# Side-chain changes in a nanobody against a streptococcal GFA family protein

The nanobody covered a largely hydrophobic surface on its target, a GFA family protein from Streptococcus. Strands formed most of this surface, with helical and loop segments alongside and some charged side chains among the nonpolar ones. All structures and binding effects described here were computed rather than measured, and could be mistaken.

Target sequence: MIKGSCLCGKVTYEVTELISPIVFCHCSFCRKASSTAFSANALVDLASFQLLSGQEALVIYESSPRKIRHYCKQCHSQLYHTKADMPGQLTLKLGTIDRCDQDLGKLERKHIHDEQTVPWLYSSKINI

Starting nanobody: QVQLQESGGGLVQAGGSLRLSCTTSGRTFLLLRDSWFRQAPGEEREFVGAIRTYDGTTYYADSVKGRFTISRDNAKNTFYLQMNSLKTEDTAVYYCAASTDLDGPPRPEVYNYWGQGTQVTVSS

Folding the sequences together gives this model.
């Protein structure tokens, strides 16, 4: 069971589990939508996702054709996005998770859109 | 995943008013656009109007502009069609519909969920 909320707590949700790897997306849309160096996301089954409170506080932004990001209108936290092409799923914003029974540390992690990684993300001191 | 149910249809005299309701249930946060359609006997289903669920923007077919108003009560998950100055040509089965797409043409095939329909009859 996963439970999460927006920053101000008005919007709350629960969902059974993440059904995909944890995805770190470096595309500019994701960076700007989250105001971070990359977003951290995973898919959930829409049938297991439940808004517990605050549906009236949700606002939307269509960031690209048929991709809808849902935010709290009070604190502006992005909770998830939906795509019309994937009607049985939603993409959860993992920074909104408050409690999680699933061991997320064991999930596979993937980086996508690496060609758009910001140049300041890694220190020149880091040698691999 | 979403169910829609109309109510409020019936018989009304020309020049009268009628209000239709559509109650939505289930995963209603997915709905981005709520709409009314109508179908007279022997005709295709005709767009009447729509409302965007999150910002309340409305738009109407030319044949009903100024006479019909769409509104939404988010707390009740219900949207309405207020029909004023009714004419005999407004006689039809009225359907509520909802889409998970924000935009789209005013055509039935872009709507994901439908009610059963309610009869409106306008007598002279």
């Amino acid at each position: 069971m996963i439970k999460g909320s927006c920053l101000c707590g008005k919007v709350t949700y629960e969902v059974t589990e993440l059904i995909s790897p944890i995805v770190f997306c470096h595309c500019s849309f994701c960076r700007k939508a989250s105001s971070t160096a990359f977003s951290a996301n995973a898919l959930v089954d829409l049938a297991s996702f439940q808004l517990l409170s605050g549906q009236e506080a949700l606002v939307i932004y269509e960031s690209s054709p048929r991709k809808i990001r849902h935010y709290c209108k009070q604190c502006h936290s992005q909770l998830y996005h939906t795509k019309a092409d994937m009607p049985g799923q939603l993409t959860l914003k993992l920074g909104t998770i408050d409690r999680c029974d699933q061991d997320l540390g064991k999930l596979e992690r993937k980086h996508i859109h690496d060609e758009q990684t910001v140049p300041w993300l890694y220190s020149s001191k880091i040698n691999i | 995943q979403v169910q829609l149910q109309e109510s409020g249809g019936g018989l009304v005299q020309a020049g009268g008013s009628l209000r239709l309701s559509c109650t939505t249930s289930g995963r209603t946060f997915l709905l981005l656009r709520d709409s009314w359609f109508r179908q007279a006997p022997g005709e295709e289903r005709e767009f009447v109007g729509a409302i965007r669920t999150y910002d309340g923007t409305t738009y109407y077919a030319d044949s009903v502009k100024g006479r019909f108003t769409i509104s939404r009560d988010n707390a009740k998950n219900t949207f309405y069609l207020q029909m004023n100055s009714l004419k005999t040509e407004d006689t039809a089965v009225y359907y509520c519909a909802a889409s998970t797409d924000l935009d789209g043409p005013p055509r039935p095939e872009v709507y994901n969920y439908w009610g059963q329909g309610t009869q409106v009859t306008v007598s002279s």

Residues are numbered sequentially along each chain, without an antibody numbering scheme. In the starting binder's CDR1, R27 hydrogen-bonded to the target backbone at L46, A47 and F49, and T28 to target Q55. Binder F29 lay against target L46, F49, L51, Q55 and Y80, while binder L30 and L32 met target L46 and I68, respectively. In CDR2, Y54 covered target L58, V59, I60 and H70. In CDR3, D101 formed a salt bridge with target R66, and L102 and D103 sat beside target E62.

Each round changed binder residues in the best design so far and was judged against that design.

## 1. T100I

T100I was predicted to improve binding. The threonine in CDR3 had made no consistent contact with the target, whereas isoleucine rested on A84 in a target loop. The larger, nonpolar side chain probably helped by covering the alanine's methyl group. Binder Y54 lost its contact with target H70, but the balance was favorable and T100I was carried forward.

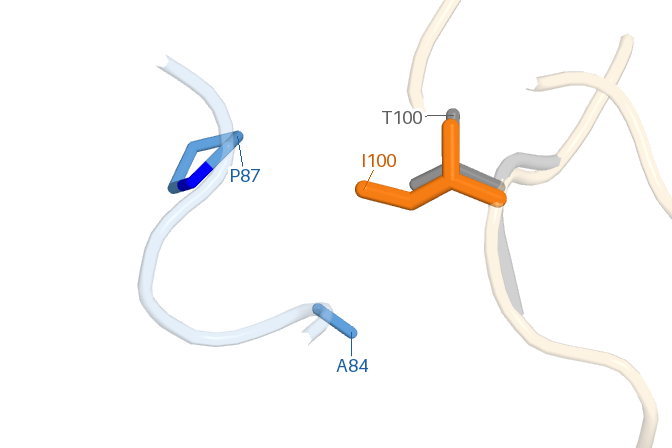
T100I is shown with target A84 and P87, with the old side chain in gray, the new one in orange and target residues in blue. Dashes in these pictures mark polar contacts in a single prediction; the description keeps to bonds found in a majority of the models.

## 2. L30I, Y54H and P106D

The predicted effect of L30I, Y54H and P106D was unfavorable for binding. In CDR1, I30 met target L46 as leucine had. In CDR2, the smaller H54 kept target I60 but lost L58, and position 106 in CDR3 had no stable contact in either form.

New CDR3 contacts with target I68, A84 and P87 did not compensate. Reduced coverage of the target's hydrophobic strand may have contributed, although no single change could be blamed. The set was dropped.

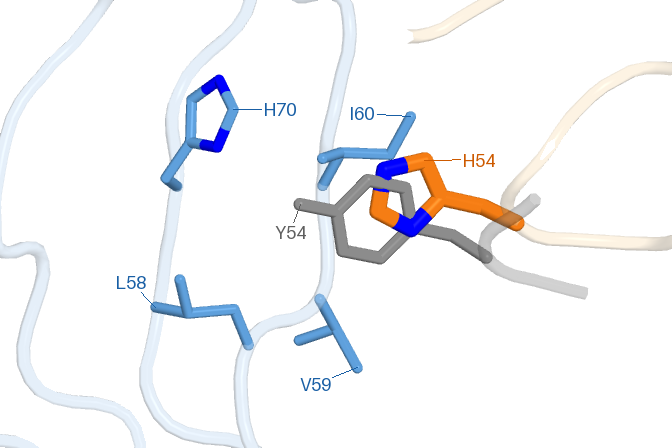
Y54H is shown with target L58, V59, I60 and H70.

## 3. Y54H, I100T and D101S

For Y54H, I100T and D101S, the prediction was greatly reduced binding. The nanobody could not be placed reliably on the target, so its new contacts were unknown. The changes replaced the tyrosine lying on target L58 and I60, reversed the favorable substitution beside target A84, and removed the charge paired with target R66. Disturbing these sites together plausibly left too little support, and the round 1 design remained the best so far.

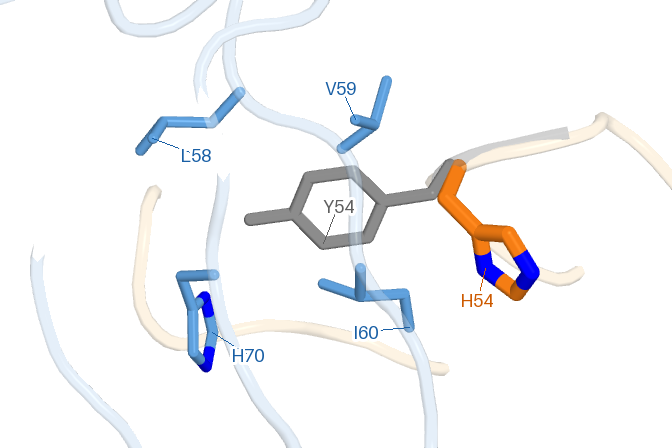
The Y54H change is drawn beside target L58, V59, I60 and H70.

## 4. L30I, Y54H and D101G

With L30I, Y54H and D101G, affinity for the target was expected to decrease. The original residues had touched target L46, L58, I60 and R66, but the variant gave no trustworthy arrangement for comparison. Because L30I and Y54H had allowed a defined complex in round 2, the loss of the salt bridge from binder D101 was a reasonable suspect in this background. None of the changes was kept.

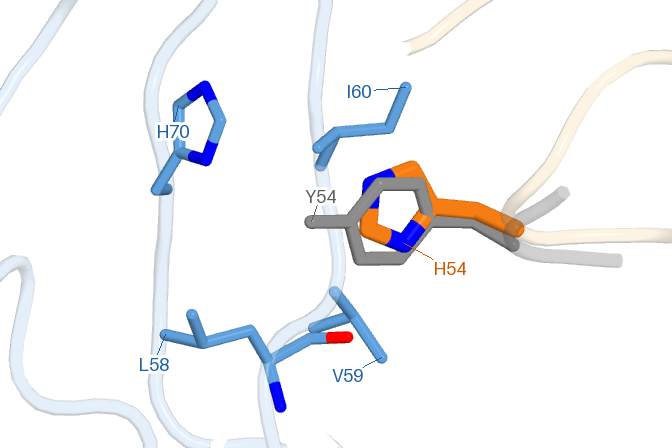
Target L58, V59, I60 and H70 accompany this view of Y54H.

## 5. R27K, Y54H and P105V

Given R27K, Y54H and P105V, the model expected essentially unaltered binding. Binder R27 had hydrogen-bonded to the backbone of target L46 and A47. Lysine, also a positively charged donor suited to backbone carbonyls, did the same and reached target F49, though it no longer leaned on A47.

H54 stayed on target I60 and exchanged packing against L58 for a hydrogen bond to its backbone. Position 105 in CDR3 remained without a stable partner. Elsewhere, contacts were gained with target I60 and P87, but binder F29 left target L46 and binder D101 approached the like-charged target E62. Gains and losses may have cancelled, and the set was not adopted.

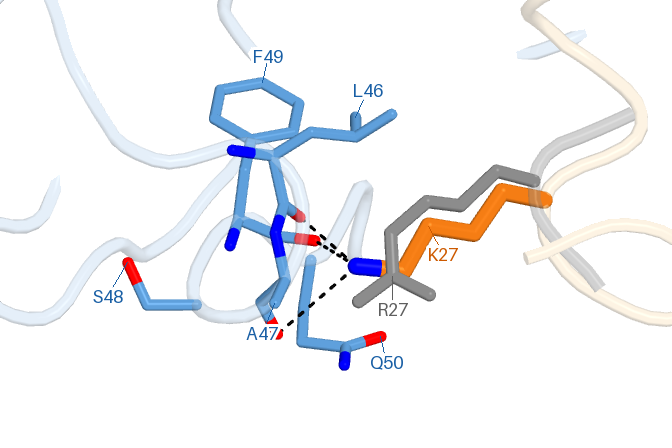
R27K is shown with the target stretch from L46 to Q50.

## 6. R27Y, Y54E and D103S

R27Y, Y54E and D103S were predicted to have little effect on binding. In CDR3, S103 replaced a negative charge near target E62 with hydrogen bonds to E62 and the backbone of target R66, a chemically better match.

However, Y27 touched target L46 without arginine's backbone hydrogen bonds, E54 kept target I60 but lost L58, and binder T28 lost its bond to target Q55. Any benefit in CDR3 may therefore have been spent in the other loops. The best design so far was unchanged.

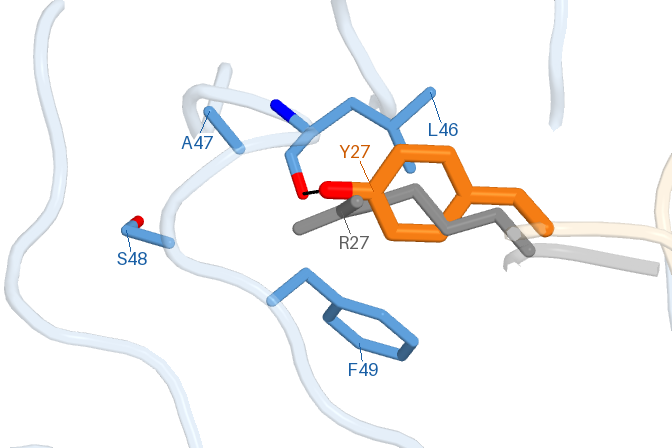
R27Y is drawn beside target L46, A47, S48 and F49.

## 7. Y54H, D101G and R107K

The computed effect of Y54H, D101G and R107K was strongly unfavorable for binding. No dependable complex emerged. R107 in CDR3 had lacked a stable contact, whereas Y54 had covered target L58 and I60 and D101 had paired with target R66. As in rounds 3 and 4, replacing the latter two residues together coincided with an uncertain placement, suggesting that this version of the binder relied on them. The changes were discarded.

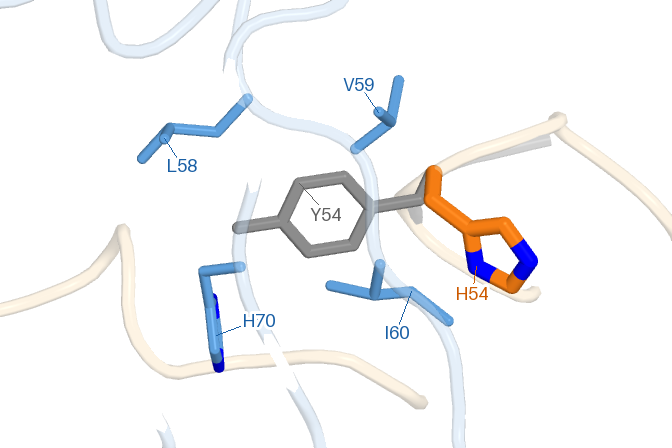
Y54H appears with target residues L58, V59, I60 and H70.

## 8. R27K, P106D and N112H

For R27K, P106D and N112H, the prediction was enhanced binding. N112 in CDR3 had made no lasting contact, but histidine hydrogen-bonded to the backbone of target A84 and lay against P87. Its ring offered both a polar nitrogen and a flat face suited to proline. Binder I100 and D101 also gained contacts on that target loop.

K27 bonded to the backbone of target L46 and F49, where arginine had reached L46 and A47, and position 106 still had no stable partner. A firmer hold on the loop was the likeliest explanation, although H112 was never tested alone. All three changes were carried forward.

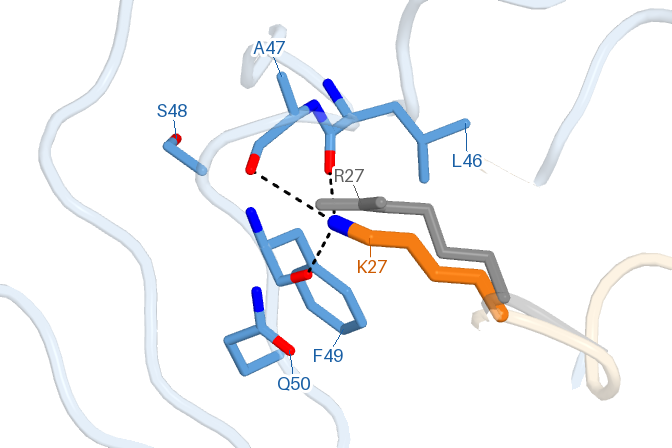
R27K appears with target L46, A47, S48, F49 and Q50.

## 9. L30I, Y54H and D101G

With L30I, Y54H and D101G, affinity was expected to increase. I30 retained target L46, and H54 retained target I60 while giving up L58 and V59. G101 only grazed target A84 and lost the salt bridge to R66, but it also removed a negative charge near target E62. Binder F29 regained target L46, D103 met target R66, and H112 settled against target A84.

The same changes had been unfavorable in round 4, so their effect depended on those added in round 8. Possibly H112 now secured CDR3 well enough to make the salt bridge dispensable. This variant became the best design so far.

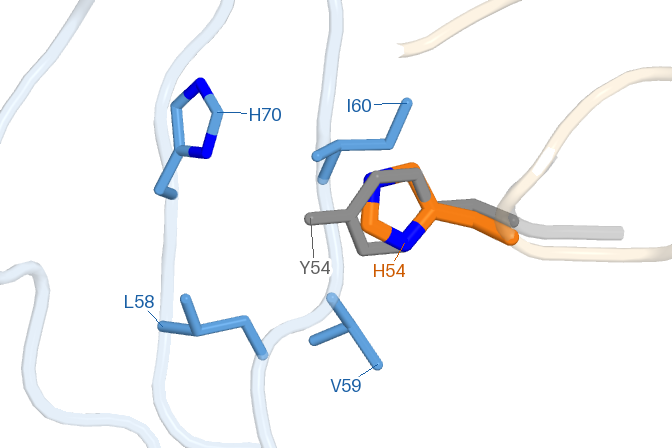
Y54H is viewed alongside target L58, V59, I60 and H70.

## 10. Y113F

Given Y113F, the model expected diminished binding. The tyrosine at the end of CDR3 had only brushed target P87, and phenylalanine made no consistent contact. The missing hydroxyl may have supported the shape of the loop, but so marginal a contact did not explain the result. Tyrosine was retained.

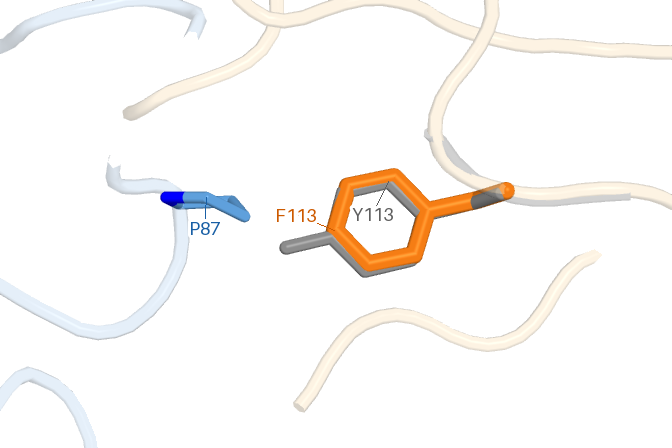
Y113F is shown with target P87.

## 11. D55E, P105V and V110S

D55E, P105V and V110S were predicted to leave binding about the same. Neither position 55 in CDR2 nor positions 105 and 110 in CDR3 steadily engaged the target before or after, which fitted a neutral result. Binder D103 no longer sat close to the like-charged target E62, without evident net benefit. The set was not kept.

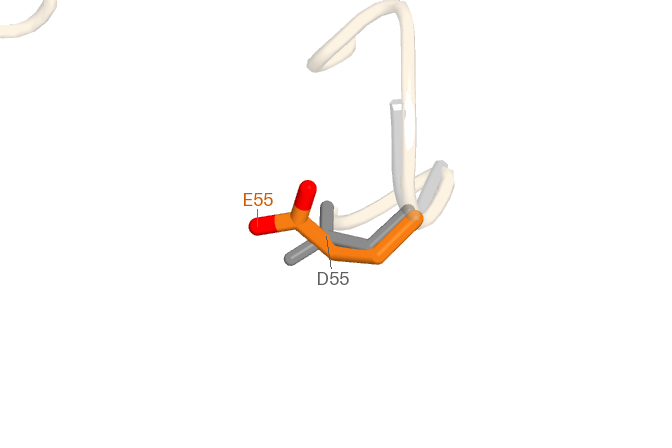
D55E is shown with no target residue near enough to draw.

## 12. K27R

The predicted effect of K27R was unfavorable for binding. Lysine had hydrogen-bonded to target Q50 and the backbone of F49. Arginine bonded to the backbone of target L46, A47 and F49 but missed Q50, and both side chains lay against L46 and A47.

Additional backbone bonds thus did not ensure a better prediction. The smaller lysine head group may have fitted this site more comfortably, and K27 stayed.

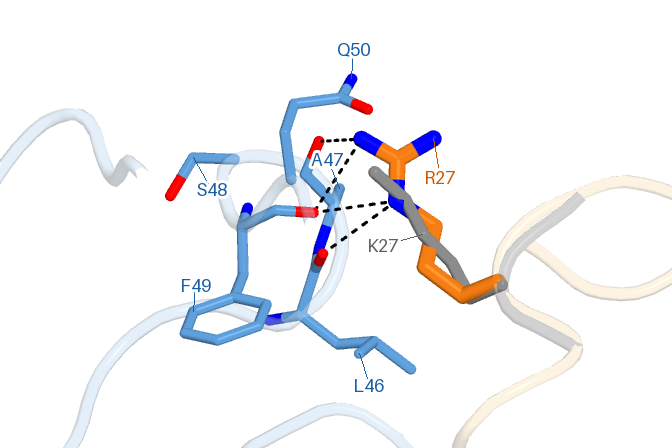
K27R is drawn with the target stretch from L46 to Q50.

## 13. R33I, T53I and V110S

For R33I, T53I and V110S, the prediction was stronger binding. None of these positions, in CDR1, CDR2 and CDR3 respectively, had a stable target contact in either form. Binder K27 even lost its bond to target Q50, and D103 its contact with target R66.

The contacts did not explain the gain, which might have arisen indirectly through loop shape. All three changes were carried forward.

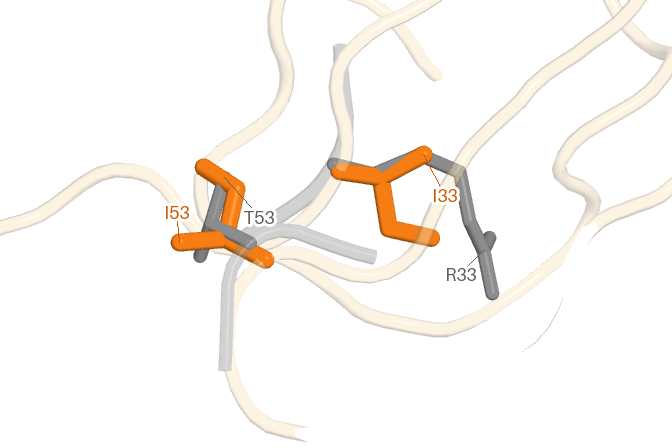
R33I and T53I are shown with no target residue close enough to include.

## 14. I30H

With I30H, affinity was expected to fall sharply. Both side chains touched target L46, and binder K27 gained a hydrogen bond to the backbone of target A47, so lost contacts did not account for the drop. More likely, the polar imidazole was a poor substitute for an aliphatic side chain against leucine, since it would shed water without gaining a hydrogen bond to the target. I30 was retained.

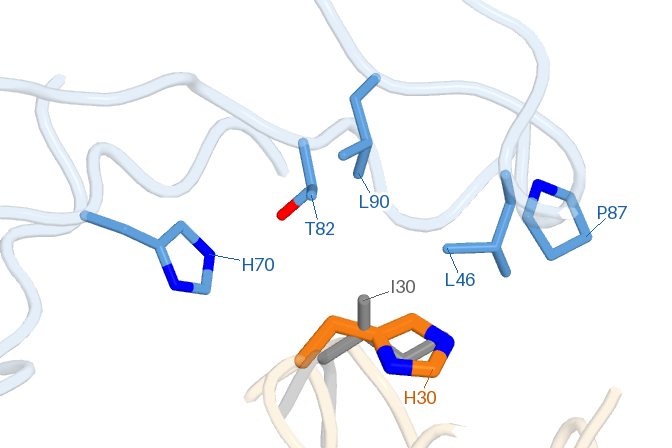
I30H is shown with target L46, H70, T82, P87 and L90.

## 15. K27W, L32I and L102I

Given K27W, L32I and L102I, the model expected weaker binding. W27 lay on target L46 and A47 and bonded to the backbone of L46 instead of F49. I32 preserved leucine's contacts with target I60 and I68, whereas I102 lost both and kept only E62.

Binder I30 gained target T82, but F29 lost target Y80 and Q1 lost target L46. Thinner hydrophobic packing was a plausible cause, though the changes were not separated. The set was rejected.

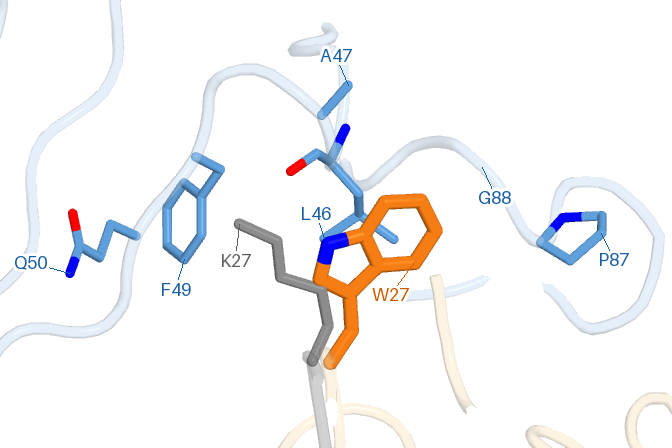
K27W is drawn with target L46, A47, F49, Q50, P87 and G88.

## The final design and the target's preferences

The best design overall came from round 13 and carried R27K, L30I, R33I, T53I, Y54H, T100I, D101G, P106D, V110S and N112H. Its predicted binding was far better than that of the starting nanobody, and its interface was modelled with moderate confidence.

Final nanobody: QVQLQESGGGLVQAGGSLRLSCTTSGKTFILLIDSWFRQAPGEEREFVGAIRIHDGTTYYADSVKGRFTISRDNAKNTFYLQMNSLKTEDTAVYYCAASIGLDGPDRPESYHYWGQGTQVTVSS

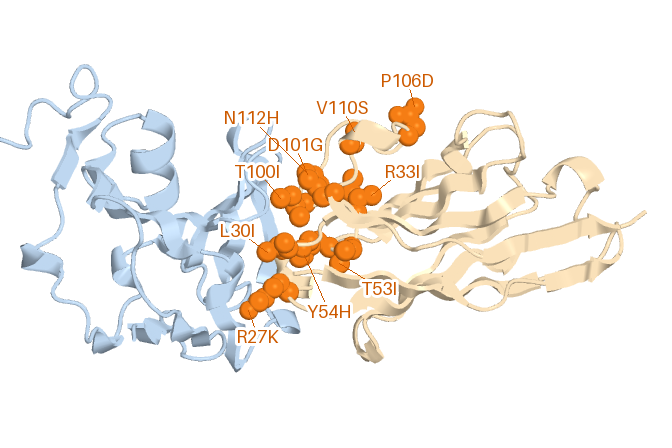
The final complex is shown with the target in pale blue, the binder in pale orange and side chains that differ from the start as orange spheres.

The predictions favored hydrophobic coverage supported by hydrogen bonds to the target backbone. Around target L46, this meant an aromatic F29, an aliphatic residue at binder position 30, and K27 bonded to the backbone of target F49, with binder T28 reaching target Q55. On the strands, binder L32 and L102 covered target I60 and I68, while H54 touched I60 and bonded to the backbone of target L58. The target loop bearing A84 and P87 was best served by a nonpolar I100 and, apparently, the hydrogen-bonding ring of H112.

The predictions argued against histidine at binder position 30 most clearly among the single changes, and also against a return to arginine at 27 or loss of the hydroxyl at 113. They favored giving up the D101 salt bridge only in a background that already held K27, D106 and H112, so changes that were unfavorable in one design could merit another try in the next.